User: A binder for the Actinomycetota SMC-Scp complex subunit ScpB has to cover a surface where oily side chains lie among charged groups and exposed backbone. How can it make up for the water it displaces?

The target: MELTTAAALEAILFVAEAPVSSKRLCEVLGIERSELDREVVALSDRLESTERGLRLERVAGGWRLYTRPELSGYLESFVSRWSINRLSAASQEVLAVITYRQPVSRNQISEIRGVDSSSSLRTLERMGLVEVTGRLPVPGHPALYGTTELLLEKLGLDSLEELPPLSERVPSPEVMDGLATRTSVS

The starting minibinder, 69 residues long: MKEKIEAFMERLRKSGLTVKEARKEAEEFGEELKKEFEESGEDDEDAFDAFIFFLGVRFLNYLLNRPHQ

Structure prediction before any mutation:
């Protein structure tokens, strides 16, 4: 039985624990980039069948297989006891601030949010979603935080430019509590 | 407006869209919210920014919780 390059590509992507670059795939498969590009398109097309449960995505500068989003109901039911820990509301807000305002210090995050952000920042750092990318040139040289490549993997994005645009302003804490007082005047 | 964002996110979660398709839908939805804000005569830009930021937070959470390998 002789298996094709297409089968090898699929198998490599199945066992990979992280996105695999096109360069690495070419090296392992012994093919040129033009052939890889064709094989990736062909694999993606084959996976579009409603009888397939996976989708090929470009993520963090490489290729990775994901479950199809249409199957989320089945998968949530299956993994209900094992959860990817959902971030607390506070941690989601801190992550959003860093994502859209990086590089940013802990004190800057706390000013934007109006509350201490130390616990959420530690959680995000432990999970590998944010990291120190520099330091402010002021006394104490406080750390500046940015997002990681792991965040891009978790988001399923090739770059942060794929996120929906936000206002360059992050609202005050009172406004972020979710009620615009003007909309309640009627 | 929060109710509209939550309804949009629920539709998105059930949609089966790719990340790129979902991003496009979220961008279009944000533009619809912006038009509604401008046409409403409301001038509370801080309130509108809060809703757009809320949309961003919800979308990040949606992406983080998508099933994957």
């Amino acid at each position: 039985m002789e298996l094709t390059t297409a089968a090898a590509l699929e198998a490599i992507l199945f066992v990979a624990e992280a996105p695999v670059s096109s360069k690495r795939l070419c090296e392992v498969l012994g093919i040129e980039r033009s052939e890889l590009d064709r094989e990736v398109v062909a694999l993606s097309d084959r996976l579009e069948s409603t009888e397939r449960g996976l989708r090929l995505e470009r993520v963090a500068g490489g290729w990775r297989l994901y479950t199809r989003p249409e199957l989320s109901g089945y998968l949530e039911s299956f993994v209900s006891r094992w959860s990817i820990n959902r971030l607390s509301a506070a941690s989601q807000e801190v992550l959003a601030v860093i994502t859209y305002r990086q590089p940013v210090s802990r004190n800057q995050i706390s000013e934007i949010r109006g509350v201490d952000s130390s616990s959420s920042l530690r959680t995000l750092e432990r999970m590998g979603l944010v990291e120190v990318t520099g330091r402010l040139p002021v006394p104490g040289h406080p750390a500046l935080y940015g997002t990681t490549e792991l965040l891009l993997e978790k988001l399923g994005l090739d770059s942060l430019e794929e996120l929906p645009p936000l206002s360059e302003r992050v609202p005050s804490p009172e406004v972020m509590d979710g009620l615009a007082t003007r909309t309640s005047v009627s | 407006m929060k109710e509209k964002i939550e309804a949009f996110m629920e539709r998105l979660r059930k949609s089966g869209l790719t990340v790129k398709e979902a991003r496009k839908e979220a961008e279009e939805f944000g533009e619809e919210l912006k038009k509604e804000f401008e046409e409403s005569g409301e001038d509370d830009e801080d309130a509108f920014d809060a809703f757009i930021f809320f949309l961003g937070v919800r979308f990040l959470n949606y992406l983080l919780n998508r099933p994957h390998q």

Expert: By matching shape and chemistry patch by patch. Every structure and binding outcome here is computed, not measured. Each mutant is made from and compared with the current lead, initially the starting design, and only improvements carry forward.

User: Can the binder mutant Phe53Leu out-bind the starting design?

Expert: No, it is predicted to fall short. Phe53, on binder helix 3, rests against target Ala96, Val170, Pro171 and Met176. With leucine no reliable binding mode emerges, perhaps because it fills that space less well.

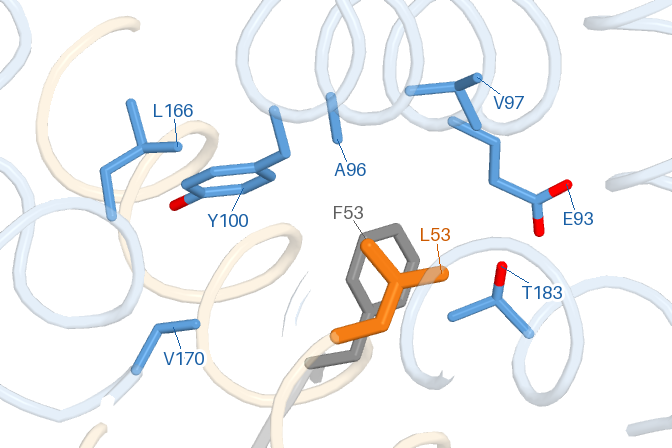
Phe53Leu, with the old side chain gray, the new one orange, and target residues including Ala96 and Val170 blue. In every panel, a dashed line is a polar contact in that particular model; only those that persist from model to model count as bonds in the text.

User: Is binding stronger or weaker with Asp44Tyr?

Expert: Neither; it is predicted to be about equal. Neither side chain at this binder loop position keeps a steady contact with the target, and Asp44 stays.

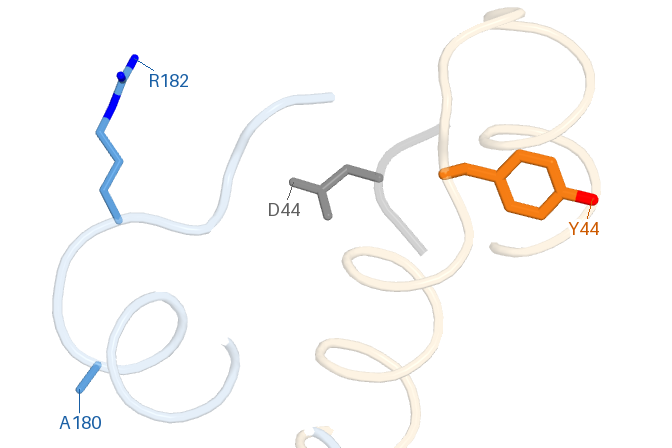
Asp44Tyr with target Ala180 and Arg182.

User: Would Arg23Trp bind any differently?

Expert: Yes, more weakly in the prediction. Arg23, on binder helix 2, lies against target Glu162 and hydrogen-bonds to its backbone. The mutant cannot be placed with confidence; a bulky, rigid ring may fit this target loop poorly.

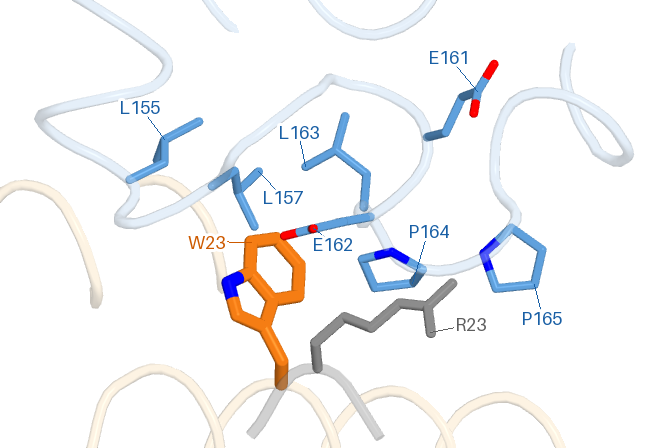
Arg23Trp with target Glu161, Glu162 and Leu163.

User: Is Gln69Phe predicted to strengthen or weaken binding?

Expert: To strengthen it, making this the current lead. The binder's last residue trades a hydrogen bond to target Arg64 for packing against target Leu75 and Val79, plus a backbone-to-backbone hydrogen bond with target Thr67. Covering that oily patch probably helps, though contacts also shift elsewhere.

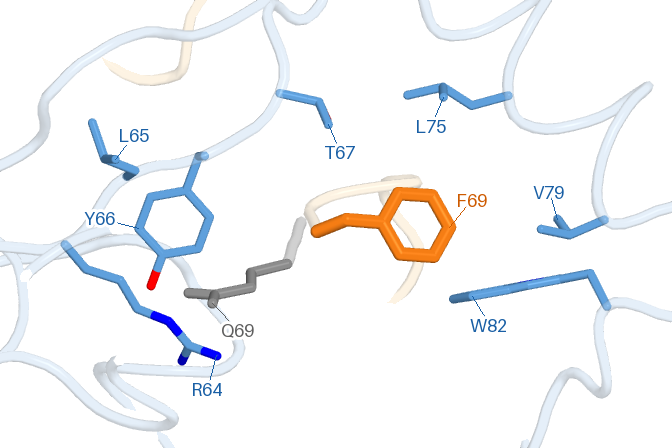
Gln69Phe with target Arg64, Thr67, Leu75 and Val79.

User: Is Leu64Trp likely to hurt the interaction?

Expert: No, it is predicted to help, and it joins the current lead. On binder helix 3, Leu64 touches target Lys154 and Leu155. Tryptophan keeps both, reaches target Leu87, Met127 and Leu129, and hydrogen-bonds to the backbone of target Asn85. The indole seems to fill spare room while satisfying its NH group.

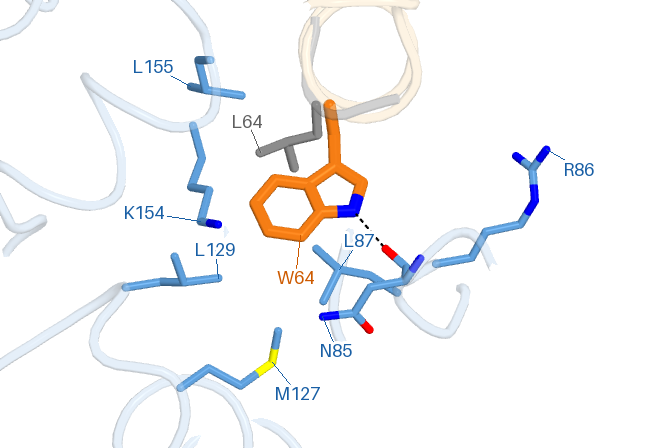
Leu64Trp with target Asn85, Leu87, Met127 and Leu129.

User: Does Phe53Leu/Phe69Gln improve complementarity?

Expert: No, predicted binding is far worse. Binder residue 53 leaves target Ala96 and Val97 for Met176, while binder residue 69 gives up target Thr67, Leu75 and Val79 for Arg64. Earlier comparisons favor phenylalanine at each position, so both losses plausibly contribute.

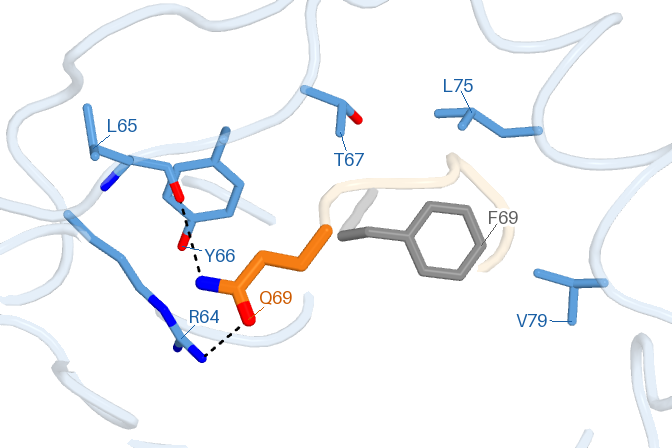
Phe69Gln with target Arg64, Thr67, Leu75 and Val79.

User: Can Arg23Lys out-bind the current lead?

Expert: No, the prediction is a tie, so Arg23 stays. Lysine still lies along target Glu162, Leu163 and Pro164, and hydrogen-bonds to the target backbone at Glu161 instead of Glu162 and Leu163. One flexible donor apparently substitutes for another.

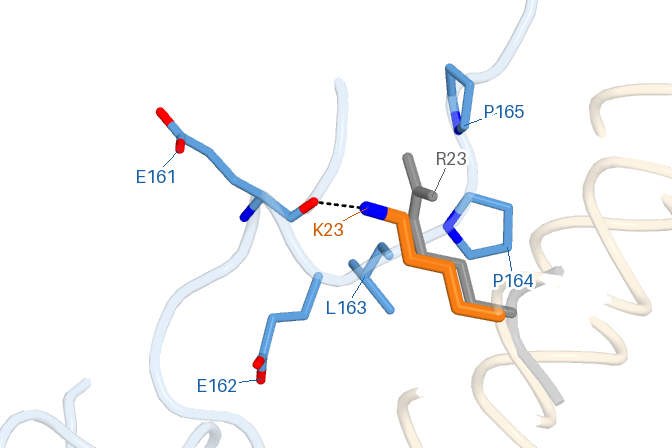
Arg23Lys with target Glu161 through Pro165.

User: Stronger or weaker for Phe59Lys/Phe69His?

Expert: Far weaker, as modelled. Phe59, on binder helix 3, covers target Leu163 and Pro164, and binder Phe69 covers target Leu75 and Val79. The mutant has no dependable placement. Charged or polar groups probably suit these oily patches poorly, but the two effects cannot be separated.

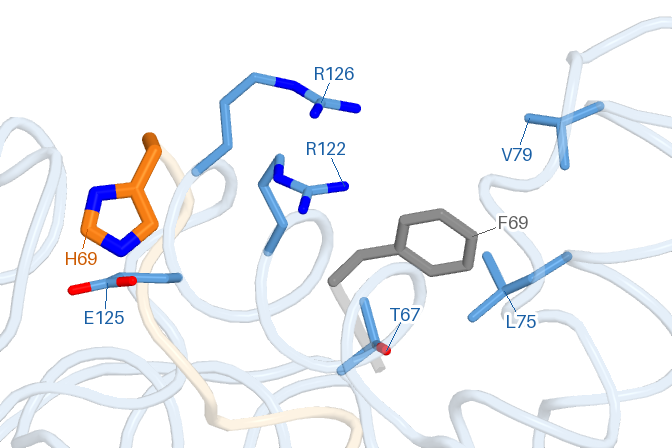
Phe69His, with the mutant laid onto the current lead's pose, beside target Thr67, Leu75 and Val79.

User: Would Leu63His change binding at all?

Expert: Yes, it is predicted to weaken it greatly. Leu63, on binder helix 3, nestles against target Leu155 and Leu157. Histidine leaves the arrangement of the complex uncertain, suggesting that a polar ring is a poor partner for those leucines.

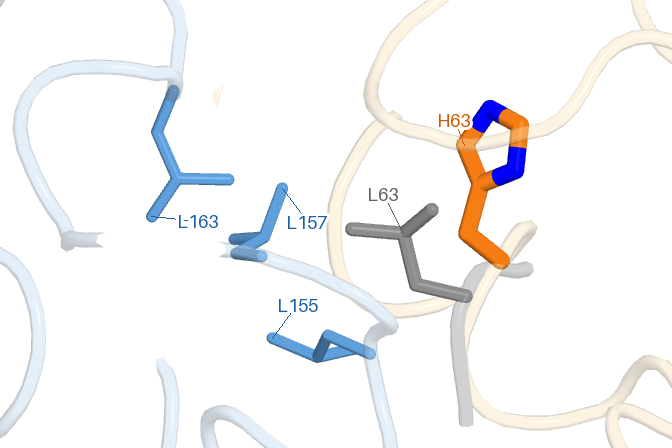
Leu63His with target Leu155, Leu157 and Leu163.

User: Is Leu63Tyr predicted to strengthen or weaken binding?

Expert: To weaken it. Tyrosine loses target Leu157 and only grazes target Leu155, which also loses contact with binder Trp64. New contacts from binder Val19 and Lys20 do not appear to compensate. Both replacements suggest that position 63 prefers leucine's aliphatic shape.

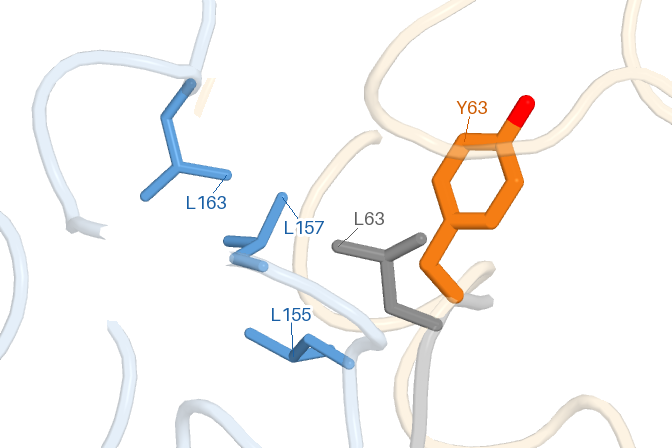
Leu63Tyr with target Leu155, Leu157 and Leu163.

User: Is Val57Phe likely to hurt?

Expert: Yes, predicted binding drops. On binder helix 3, phenylalanine keeps valine's contacts with target Gln92 and Ala96 and adds Glu93. However, binder Phe53 loses target Ala96, and binder Trp64 loses its hydrogen bond to target Asn85. The extra bulk may nudge the helix out of place.

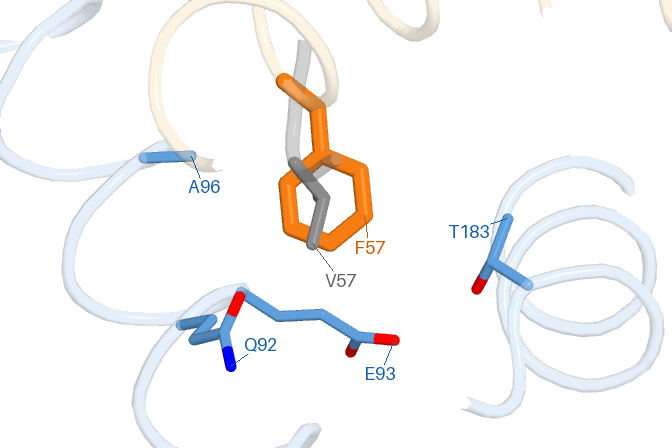
Val57Phe with target Gln92, Glu93 and Ala96.

User: Does Asn65Glu improve complementarity?

Expert: Yes, computed binding improves, and the current lead takes it on. At the end of binder helix 3, Asn65 only brushes target Arg86. Glutamate forms a salt bridge with it, the likely source of the gain.

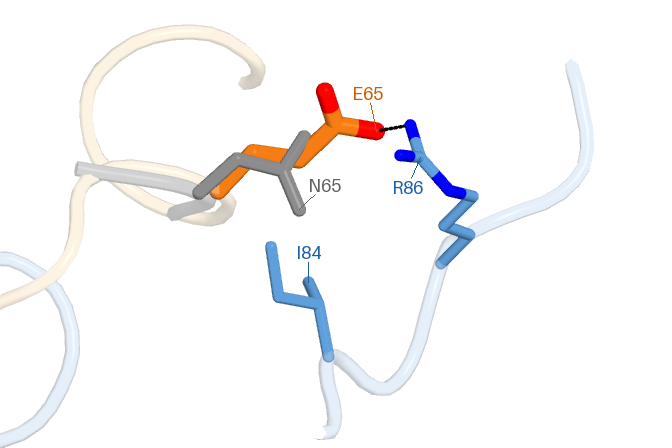
Asn65Glu with target Ile84 and Arg86.

User: Can Ser15Lys/Phe59Tyr out-bind the current lead?

Expert: Yes, it is predicted to, and both mutations carry forward. Position 15, on binder helix 1, has no lasting target contact before or after. Binder Tyr59 covers target Leu163 and Pro164 as phenylalanine does. Elsewhere, binder Val19, Leu55 and Leu60 gain packing against target Leu157, Leu166 and Tyr100, respectively. The mutated residues' own contacts don't explain the gain, and neither can be credited alone.

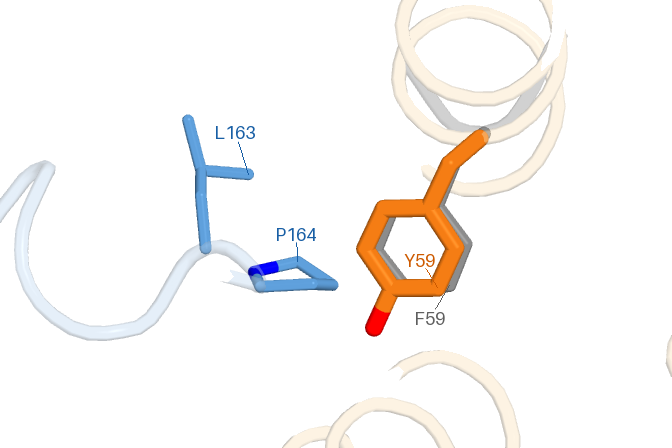
Phe59Tyr with target Leu163 and Pro164.

User: Stronger or weaker with Val19Glu?

Expert: Weaker, by prediction. Val19, on binder helix 2, touches target Leu157. Glutamate instead forms a salt bridge with target Arg55 but sits near target Glu57, and binder Trp64 and Arg66 lose contacts with target Leu155. Repulsion and lost packing may outweigh the new charge pair.

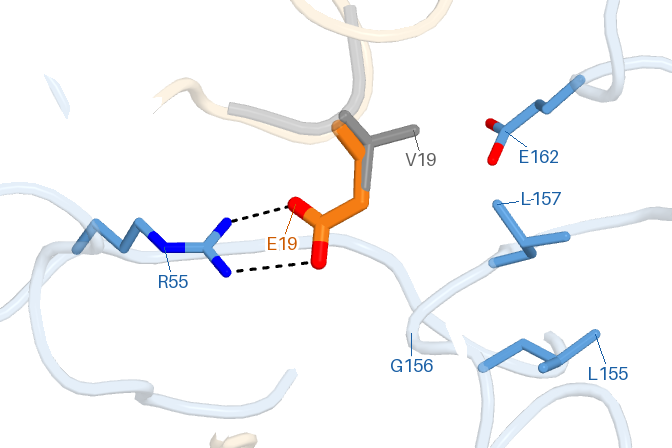
Val19Glu with target Arg55, Leu155 and Leu157.

User: Would Arg23Ser bind any differently?

Expert: No, predicted binding is essentially unchanged, and Arg23 stays. Serine loses arginine's packing, and some contacts elsewhere go too, but it still hydrogen-bonds to the backbone of target Glu162. Such a bond may matter more here than length or charge.

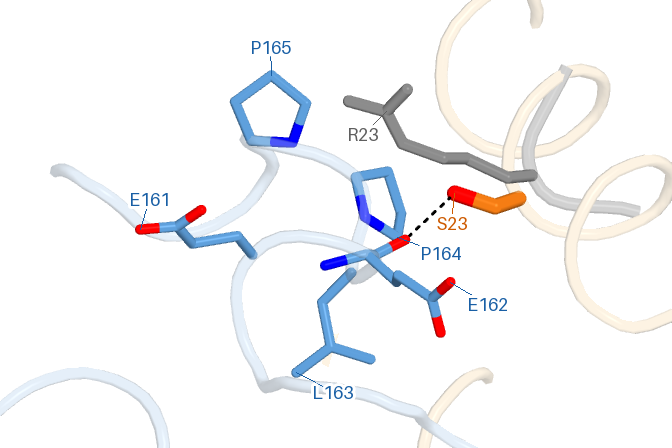
Arg23Ser with target Glu162, Leu163 and Pro164.

User: Is Trp64Leu likely to hurt?

Expert: Yes, it is expected to weaken binding. Leucine retains target Lys154 and Leu155 but loses Leu87, Met127, Leu129 and the Asn85 hydrogen bond, supporting the idea that the larger ring fills this site better.

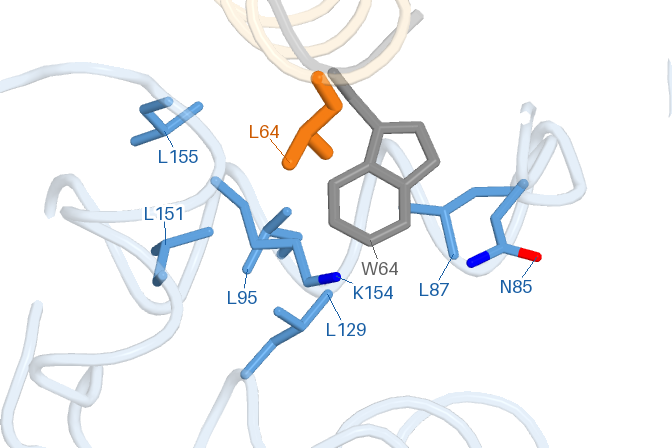
Trp64Leu with target Asn85, Leu87, Leu129, Lys154 and Leu155.

User: Which design is best overall?

Expert: The one carrying Ser15Lys/Phe59Tyr/Leu64Trp/Asn65Glu/Gln69Phe. Its predicted binding is far better than the starting design's, and its interface is modelled with confidence.

Its sequence: MKEKIEAFMERLRKKGLTVKEARKEAEEFGEELKKEFEESGEDDEDAFDAFIFFLGVRYLNYLWERPHF

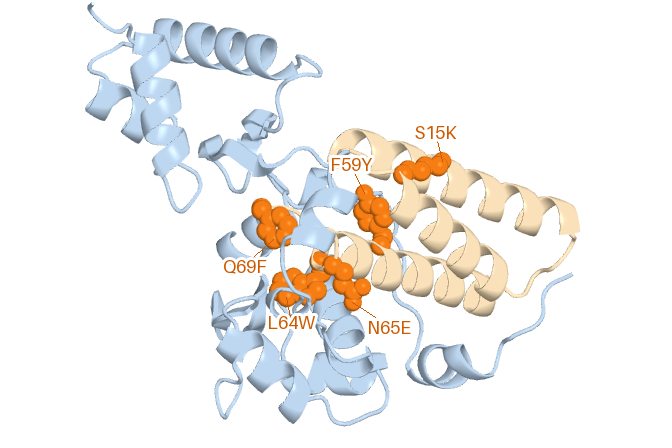
The final complex, with the target pale blue, the binder pale orange, and side chains that differ from the start as orange spheres.

User: So what does this target want from a binder?

Expert: The predictions favor a hydrophobic face on binder helix 3, sized to each patch. That means phenylalanine at 53 against target Ala96 and Val97, compact valine at 57, an aromatic ring at 59 over target Leu163 and Pro164, and leucine at 63 against target Leu155 and Leu157. At 64 they favor tryptophan, which combines broad packing with a hydrogen bond to the target backbone.

Around that face, they favor binder Glu65 opposite target Arg86, and binder Phe69 on target Leu75 and Val79. Binder position 23 accepts arginine, lysine or serine, each able to hydrogen-bond to the target backbone.

They disfavor shrinking binder position 53 or 64 to leucine, placing bulky rings at 23 or 57, putting histidine or tyrosine at 63, and making 69 polar. They also disfavor glutamate at 19, where a salt bridge comes with a nearby like charge and the loss of a hydrophobic contact.